Reshaping a minibinder against a DUF5591 protein

The starting design is a helical minibinder of 84 residues that sits with its fourth helix against the target, a DUF5591 domain-containing protein from Methanomicrobia. All structures and binding effects here are computed, not measured, and may be mistaken.

Target sequence: MSRIIPEEERSAEPLDTENIIYHPDMIRANEWIVTEYEIPVRKICIFVPCSKKKPYHESPSHRQFDKVIFSMLEQDDVHIVTFGTCGVTPRELDTEYPFMNYSFMMGKCNVTKIKSDFLKIETKRLSEYLLRTKDNYEYRIAYCIGDFREAMTRATQETGIDVKIVPDEETIQKNIQPNKKFVFSSLSCPDYLKDFRNAIRKGIKKTGLPQKEKMKIDSEGDTNDTEWYEF

Starting binder sequence: MSRRDRRLRRRIRRLARRELRGGPSQFRRLARAVLELIEDNPDAEFIMDEVEDQIVSDDFSVLVDVLRAEANPRQRRLLERLLR

Structure prediction before any mutation:
């Protein structure tokens, strides 16, 4: 049985289109999360981008994120929250309609108005989530680049709620190609993953969580860790 | 899904895994490999779908920019149809 939008209440409008950010069921579901859903209380919240493959937790990218996260944190210490095209969606809801039922990625959108609206809408959704959850988490991390990073940056500025946004700006600058106006590196980049691991380590210290034994990464140096490559 | 499709999926996953590990220019290498794989290939849509499954939505606009930058004119025309 659907928790968010019962089948008989679902919009007849097509969900999986470039207009998904305006879809009434996406709007309703995101509103339900910040008004009705009992959002878990955890020491650390980690925001990661949505994926095309559903559910998110089975996607290759999210499996990679999970290997990094759970090499350092226990399940009860962290709340993983997906954001982007979907709005802002706690990981445990990733099998729910409408979050399970779309594959469109904002990076495919070539409509200028929609791209501009995405930044405004996603900033608002992130701001509402941060405000709703200001007392749920002691430390917050977002692993993102591009427009998703811009939306999170704006949301932190609007709300005054701190989020550690990685990769660090310095790391991104090292990866910008001189004669191009964009980054050539993905969130699978070793330098970016190093920043992600460092942010988690800082969160563990700041929240008083125990160190999860001696981490291979700390004893062996940075990002050449073989387990981050397993899909 | 057919046996052929499963083999192609596995090949694309290995390709993406290899290229995405390879340092700061991994999207350039992935883009070049993808462009070669889709050229004159009836499975081009399947290949693109599988590549898209390997990355997060946040990375996709970067990949698209790199694909466009690396494509020759013939590859570019195909790519633009696939991205619609």
């Amino acid at each position: 049985m659907s928790r968010i939008i019962p089948e008989e209440e679902r919009s007849a409008e097509p969900l999986d289109t470039e207009n998904i950010i305006y879809h009434p069921d996406m709007i309703r579901a995101n509103e339900w999360i910040v008004t009705e859903y009992e959002i878990p209380v955890r020491k650390i919240c980690i925001f990661v981008p949505c994926s095309k493959k559903k559910p998110y937790h089975e996607s290759p990218s999210h499996r990679q994120f999970d290997k990094v996260i759970f090499s350092m944190l226990e399940q009860d210490d962290v709340h993983i929250v997906t954001f982007g095209t979907c709005g802002v969606t706690p990981r445990e809801l990733d099998t729910e309609y409408p979050f399970m039922n779309y594959s469109f990625m904002m990076g495919k959108c070539n409509v200028t108005k929609i791209k501009s609206d995405f930044l405004k809408i996603e900033t608002k959704r992130l701001s509402e989530y941060l405000l709703r959850t200001k007392d749920n988490y002691e430390y917050r991390i977002a692993y993102c680049i591009g427009d998703f990073r811009e939306a999170m940056t704006r949301a932190t500025q609007e709300t005054g709620i701190d989020v550690k946004i990685v990769p660090d700006e310095e790391t991104i600058q090292k990866n910008i190609q001189p004669n191009k106006k964009f980054v050539f590196s993905s969130l699978s980049c070793p330098d970016y993953l190093k920043d992600f691991r460092n942010a988690i380590r800082k969160g563990i210290k700041k929240t008083g969580l125990p160190q999860k034994e001696k981490m291979k990464i700390d004893s062996e140096g940075d990002t050449n860790d073989t387990e981050w490559y397993e899909f | 899904m057919s046996r052929r499709d499963r083999r192609l999926r596995r090949r694309i996953r290995r390709l993406a895994r290899r290229e995405l590990r390879g340092g700061p220019s991994q999207f350039r290498r992935l883009a070049r490999a993808v462009l070669e794989l889709i050229e004159d290939n009836p499975d081009a849509e399947f290949i693109m779908d599988e590549v898209e499954d390997q990355i997060v939505s946040d990375d996709f606009s970067v990949l698209v920019d790199v694909l466009r930058a690396e494509a020759n004119p013939r590859q570019r025309r195909l790519l633009e149809r696939l991205l619609r």

Binder residues Val56 to Phe60, leading into helix 4, meet target Pro49, Cys50, Met105, Phe148 and Leu187. Farther along, that helix lies against target Phe182 and Phe184, and Phe27 of binder helix 2 joins the same loop. In binder helix 3, Asp49 and Glu52 form salt bridges with target Lys52.

The first design carries V56S, and scoring predicts much better binding. In the loop before helix 4, valine rested against target Pro49, Ser61 and Phe65, whereas serine only grazes the site. Binder Asp58 gains target Leu187, and binder Ser61 hydrogen-bonds to the backbone of target Gly107, although packing against target Phe184 is lost. A smaller residue may let helix 4 seat better. This design becomes the running best.

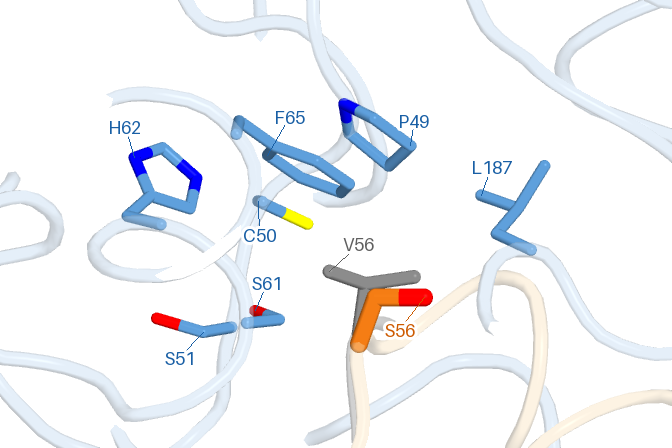
V56S near target Pro49, Ser61 and Phe65, with the old side chain gray, the new one orange and target residues blue. Dashes in these pictures mark polar contacts in a single prediction; some don't hold up in repeat predictions, and the text doesn't count them.

Versus the running best, the R9Y variant is predicted to be a far weaker binder. Arg9, in binder helix 1, had no lasting target contact. Tyrosine reaches target Phe231, and binder Arg13 settles against target Tyr229. These added contacts do not explain the loss, and the swap is dropped.

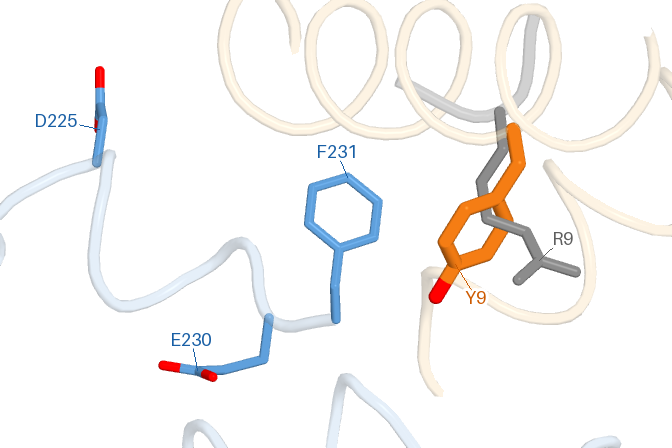
R9Y near target Asp225, Glu230 and Phe231.

With R10T, F27T and Q54W together, predicted engagement fades sharply. Binder position 10 has no steady contact either way. Thr27 trades phenylalanine's packing against target Ser185 and Ser186 for packing and a hydrogen bond at target Phe184. Trp54, in binder helix 3, meets target Pro60 and Phe231, while binder Asp59 loses its hydrogen bond to target Ser186. No single swap can be blamed, and none is kept.

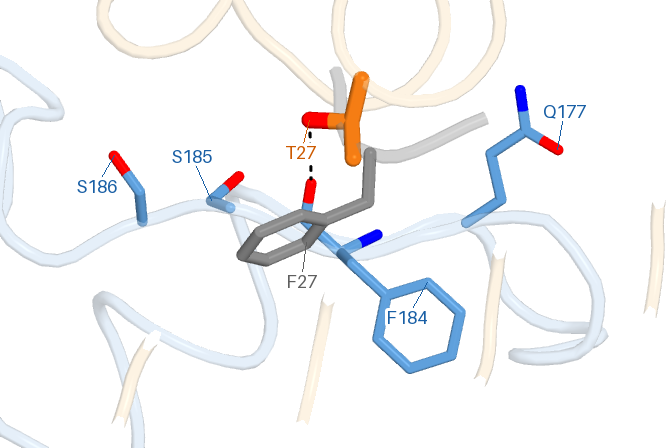
F27T beside target Phe184, Ser185 and Ser186.

R14P is expected to be highly detrimental to binding. Binder Arg14 had no regular partner, and proline only brushes target Tyr229. Proline lacks the backbone NH that a helix needs, so it may distort helix 1. Contacts also change elsewhere, with binder Asp58 leaving target Leu187. Arginine stays.

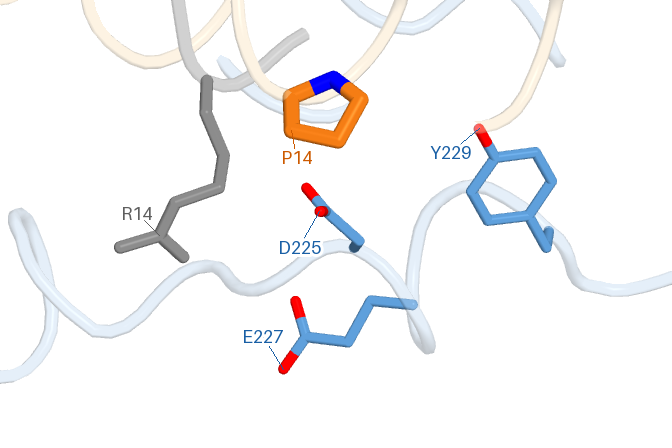
R14P near target Asp225, Glu227 and Tyr229.

Scoring Q54W alone predicts essentially unchanged binding. Glutamine skimmed target Pro60 and Ser61, while tryptophan leans on target Phe231 to no evident benefit. The swap is not kept, but it suggests that the earlier triple's loss involved R10T, F27T or the combination.

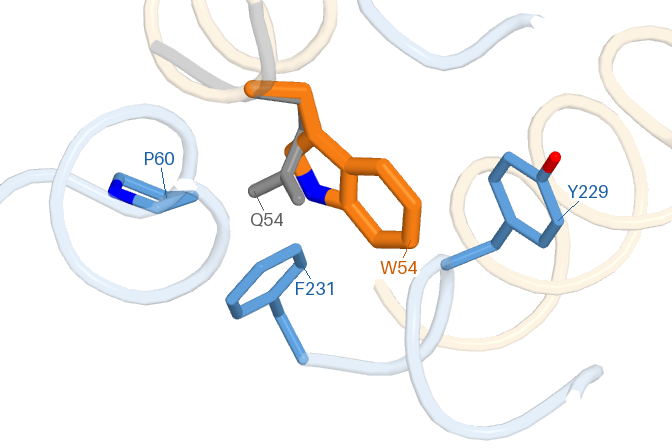
Q54W with target Pro60, Tyr229 and Phe231.

Versus the running best, the V66W variant is modelled as an about equally good binder. In helix 4, valine touched target Phe182, and the larger ring extends to target Gln177, Pro178 and Asn179 as well. Binder Asp58 loses target Leu187, which may offset the broader contact. Valine is retained.

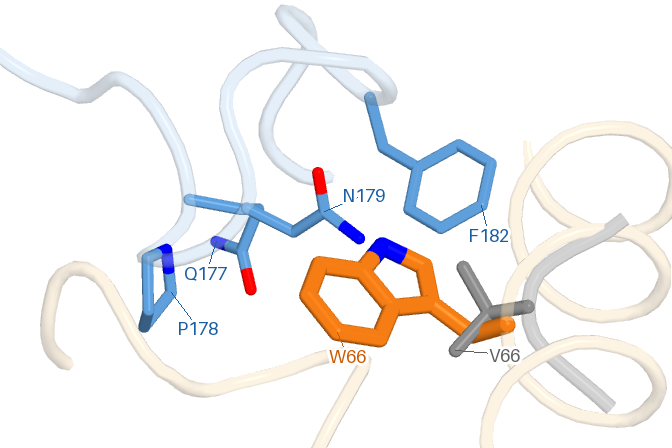
V66W beside target Gln177, Pro178, Asn179 and Phe182.

With S56F, S57V and E80T, computed engagement falls steeply. Binder Phe56 presses against target Ser61, Phe65, Leu187 and Ser188, and the pose shifts. Binder Val57 keeps serine's packing partners but loses the backbone hydrogen bond to target Cys50, while Thr80, in binder helix 5, loses glutamate's bond to target Asn110. Crowding at the start of helix 4 is a plausible cause, though no swap is isolated. All are discarded.

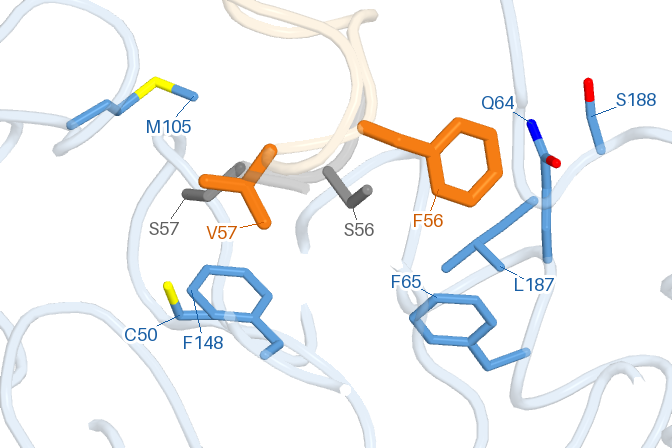
S56F and S57V among target Cys50, Phe65, Met105 and Phe148.

S57D is predicted to be beneficial relative to the running best. Aspartate preserves the backbone bond to target Cys50 and the packing against target Met105 and Phe148. It adds hydrogen bonds to target Thr85 and the backbone of target Met106 and Gly107. Backbone NH groups at the start of a helix suit a carboxylate, which probably outweighs the lost salt bridge between binder Glu52 and target Lys108. The swap is carried forward.

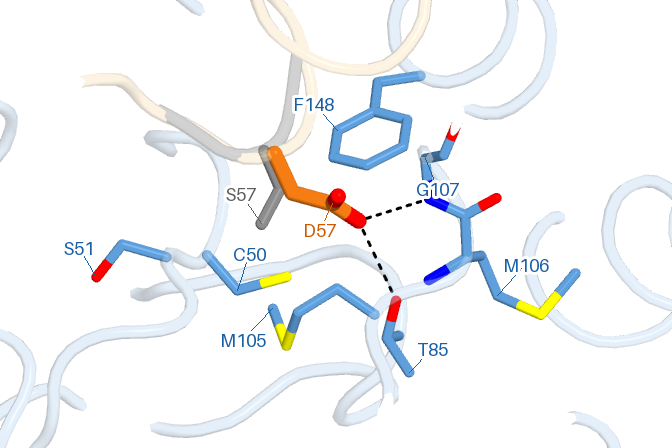
S57D with target Cys50, Thr85, Met106 and Gly107.

Scoring L82A predicts better binding. Neither residue at this helix 5 position makes steady contact with the target, and binder Asp49 loses its salt bridge to target Lys52. The contacts leave the gain unexplained, though an effect on the binder's own packing is possible. L82A joins the running best.

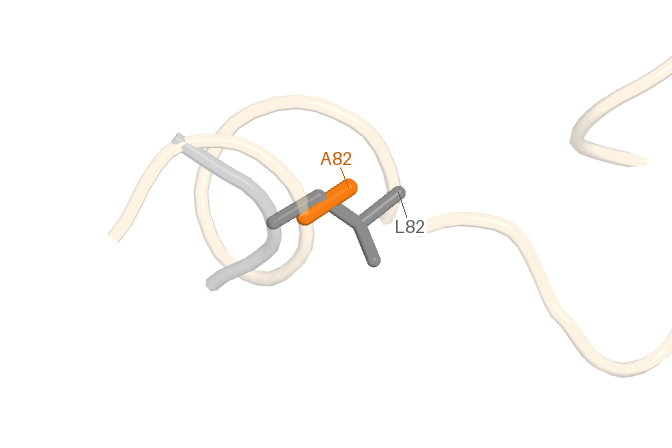
L82A, with no target residue close enough to be drawn.

Versus the running best, the design with F27M, R28M and S61L is predicted to bind far more weakly. Binder Met27 adds a backbone bond to target Phe184, binder Met28 meets target Val183, and binder Leu61 spreads from target Gly107 to Met106 and Phe148. However, binder Asp57, Asp59 and Glu80 lose hydrogen bonds to target Gly107, Ser186 and Asn110, respectively. The added nonpolar contact may come at the expense of these polar anchors. The set is dropped.

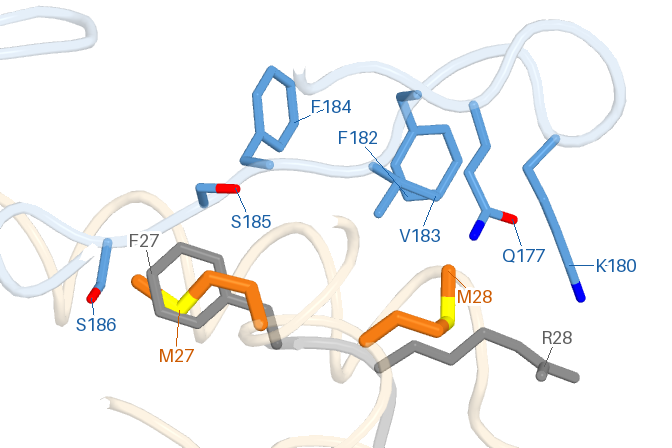
F27M and R28M near target Val183, Phe184, Ser185 and Ser186.

With I55M, D58A and L83I, predicted engagement intensifies. Binder Met55, in the loop, touches the target only lightly, as isoleucine did. Binder Ala58 keeps target Pro49 and Phe148 but gives up Ile145 and Leu187, and Ile83 in binder helix 5 makes firmer contact with target Lys108. Binder Leu20 also gains a backbone hydrogen bond to target Ser186. Removing a charge from nonpolar surroundings may help, but the credit belongs to the group, and all three are kept.

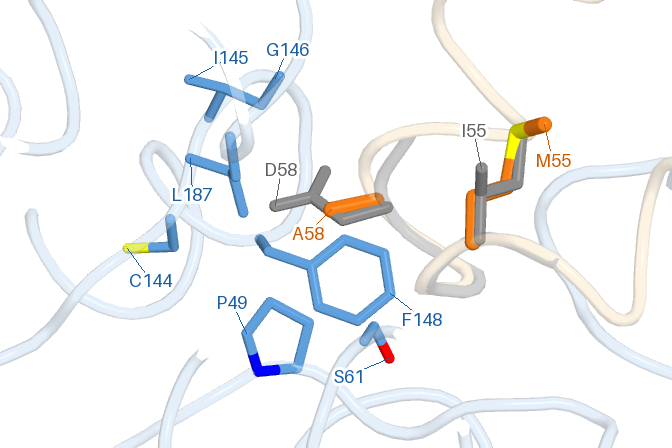
D58A and I55M with target Pro49, Ser61, Ile145 and Phe148.

The combination of R10N, R28A and E52M is expected to be detrimental. Binder position 10 loses a glancing contact with target Tyr229, and binder Ala28 removes a positive charge near target Lys180. Binder Met52 adds target Met105 but no longer offers a negative charge to target Lys52. That lost attraction could matter, although the swaps are not separated. The running best stands.

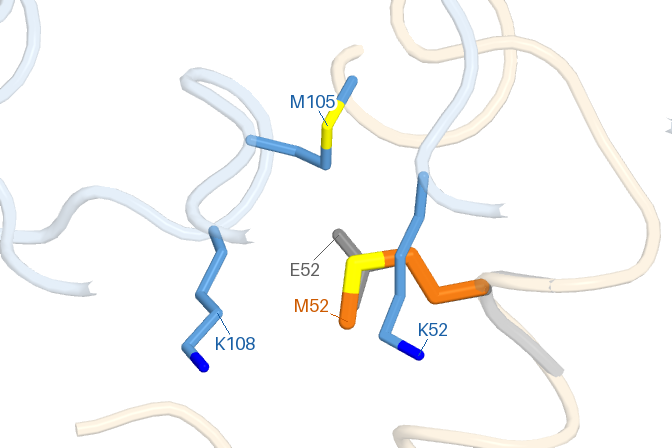
E52M beside target Lys52, Met105 and Lys108.

Scoring D59N predicts poorer binding. Asparagine retains aspartate's contacts with target Ser186 and Leu187, including the hydrogen bond to the latter's backbone, while binder Phe27 slips off target Ser185. With the local contacts unchanged, the charge itself may count, perhaps by stabilizing the first turn of helix 4. Aspartate remains.

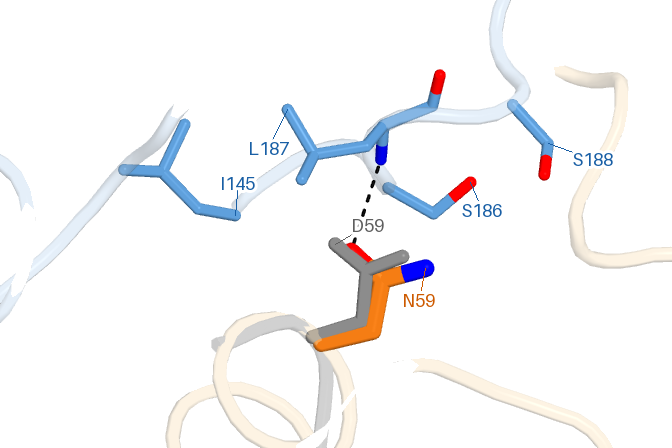
D59N beside target Ile145, Ser186 and Leu187.

Versus the running best, the L20K variant is modelled as the weaker binder. In helix 1, leucine's backbone bond to target Ser186 gives way to lysine's contact with target Ser188. Binder Glu19 bonds to that Ser186 instead, but binder Asp65, Glu80 and Ile83 lose target Phe182, Asn110 and Lys108, respectively. These distant losses suggest a subtle change in seating, and the swap is set aside.

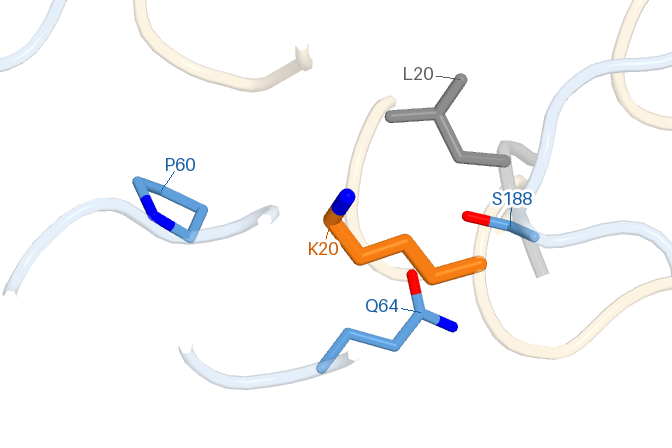
L20K near target Pro60, Gln64 and Ser188, with the old binder laid onto the new pose.

The M55N variant's predicted engagement fades markedly. Both side chains merely skim target Ser51 and Ser61, so direct contacts explain little. Elsewhere, binder Leu20 and Phe27 both lose their hold on target Ser186. A nonpolar residue here, whether isoleucine or methionine, may brace the binder's loop in a way that asparagine cannot. Methionine stays.

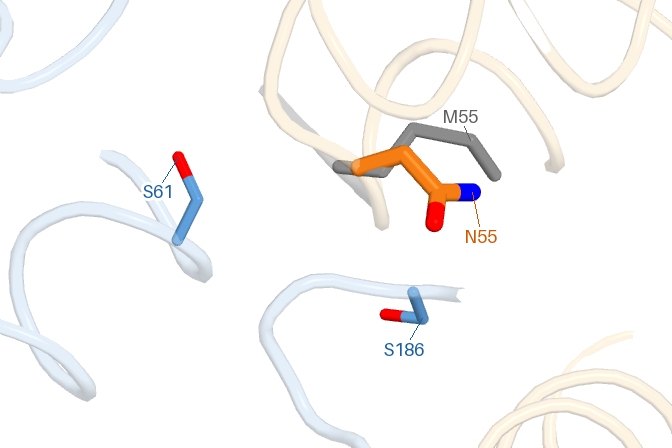
M55N with target Ser61 and Ser186.

L20H is expected to be detrimental relative to the running best. Histidine lies against target Ser188 and Trp228. As with lysine, the backbone bond to target Ser186 disappears and binder Glu19 bonds there instead. Leucine seems to position this part of helix 1 better than either polar replacement, and it is retained.

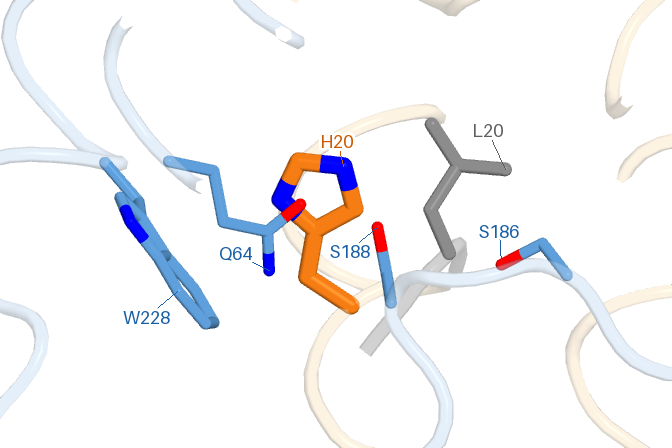
L20H near target Ser186, Ser188 and Trp228.

Scoring P24S, S56V and D57S together predicts poorer binding. Position 24, in binder helix 2, moves from target Asn175 to Phe184, and binder Val56 returns to target Ser61 and Phe65. Binder Ser57 bonds to target Cys50 and Gly107 but lacks aspartate's bonds to target Thr85 and Met106. Undoing two earlier gains probably contributes, while the part played by P24S is unknown. None is adopted.

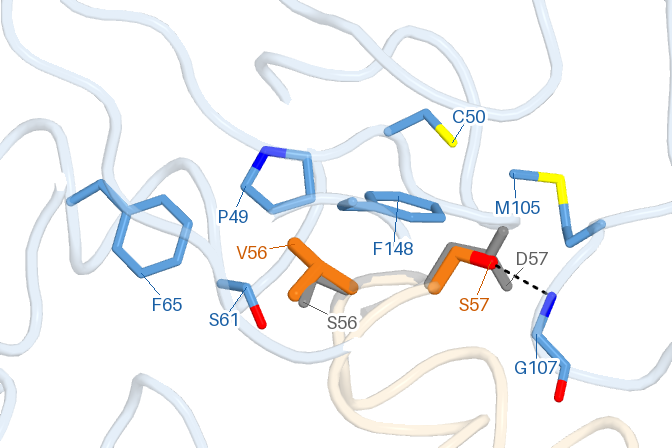
D57S and S56V among target Pro49, Cys50, Phe65 and Gly107.

Versus the running best, the A58T variant is predicted to be much the weaker binder. Threonine keeps alanine's contacts with target Pro49 and Phe148 and adds target Ile145. As may be true of aspartate, its polar group could be costly to bury here, and its branched shape also suits a helix less well. Alanine is kept.

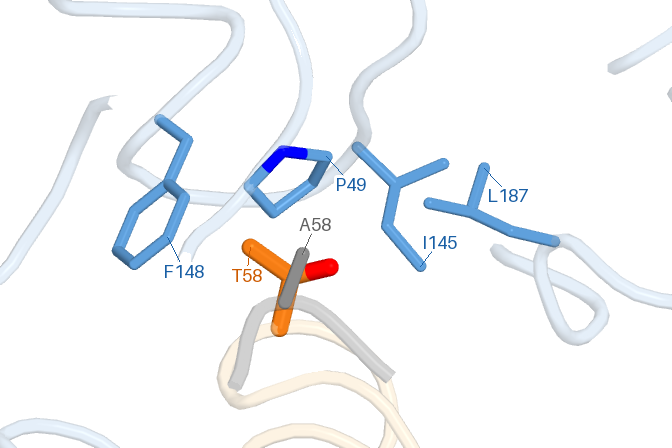
A58T among target Pro49, Ile145, Phe148 and Leu187.

The best design overall carries I55M, V56S, S57D, D58A, L82A and L83I. It is predicted to bind far better than the start, with a confidently modelled interface.

Final binder sequence: MSRRDRRLRRRIRRLARRELRGGPSQFRRLARAVLELIEDNPDAEFIMDEVEDQMSDADFSVLVDVLRAEANPRQRRLLERAIR

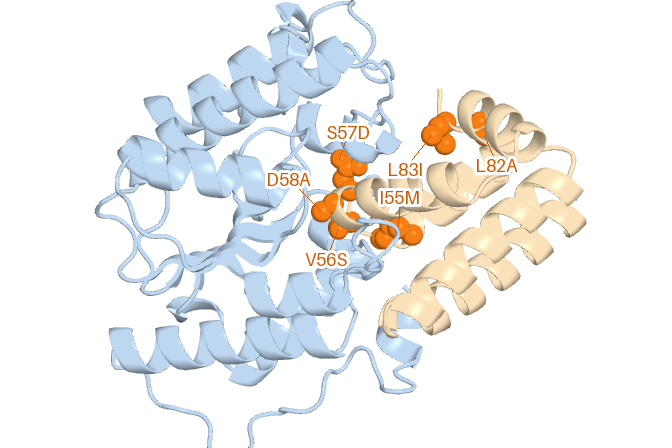
The final complex, with the target pale blue, the binder pale orange and side chains that differ from the start as orange spheres.

The predictions favor a binder anchored where its loop enters helix 4. They prefer a nonpolar residue at binder position 55, a small serine at 56, and aspartate at 57 to accept hydrogen bonds from target Thr85, Met106 and Gly107. Alanine suits binder position 58, against target Pro49 and Phe148, and aspartate is preferred to asparagine at binder position 59, beside target Leu187.

Around that anchor, the favored design keeps binder Leu20 and Phe27 at target Ser186, acidic helix 3 residues by target Lys52, and binder Glu80 and Ile83 at target Asn110 and Lys108. Alanine is favored at binder position 82, away from the interface. The predictions argue against bulk at 56, the polar replacements tried at 20, 55 and 58, and proline within helix 1. They also give no reward for extra aromatic contact at the rim, where tryptophan at binder position 54 or 66 changes little and tyrosine at 9 costs a great deal.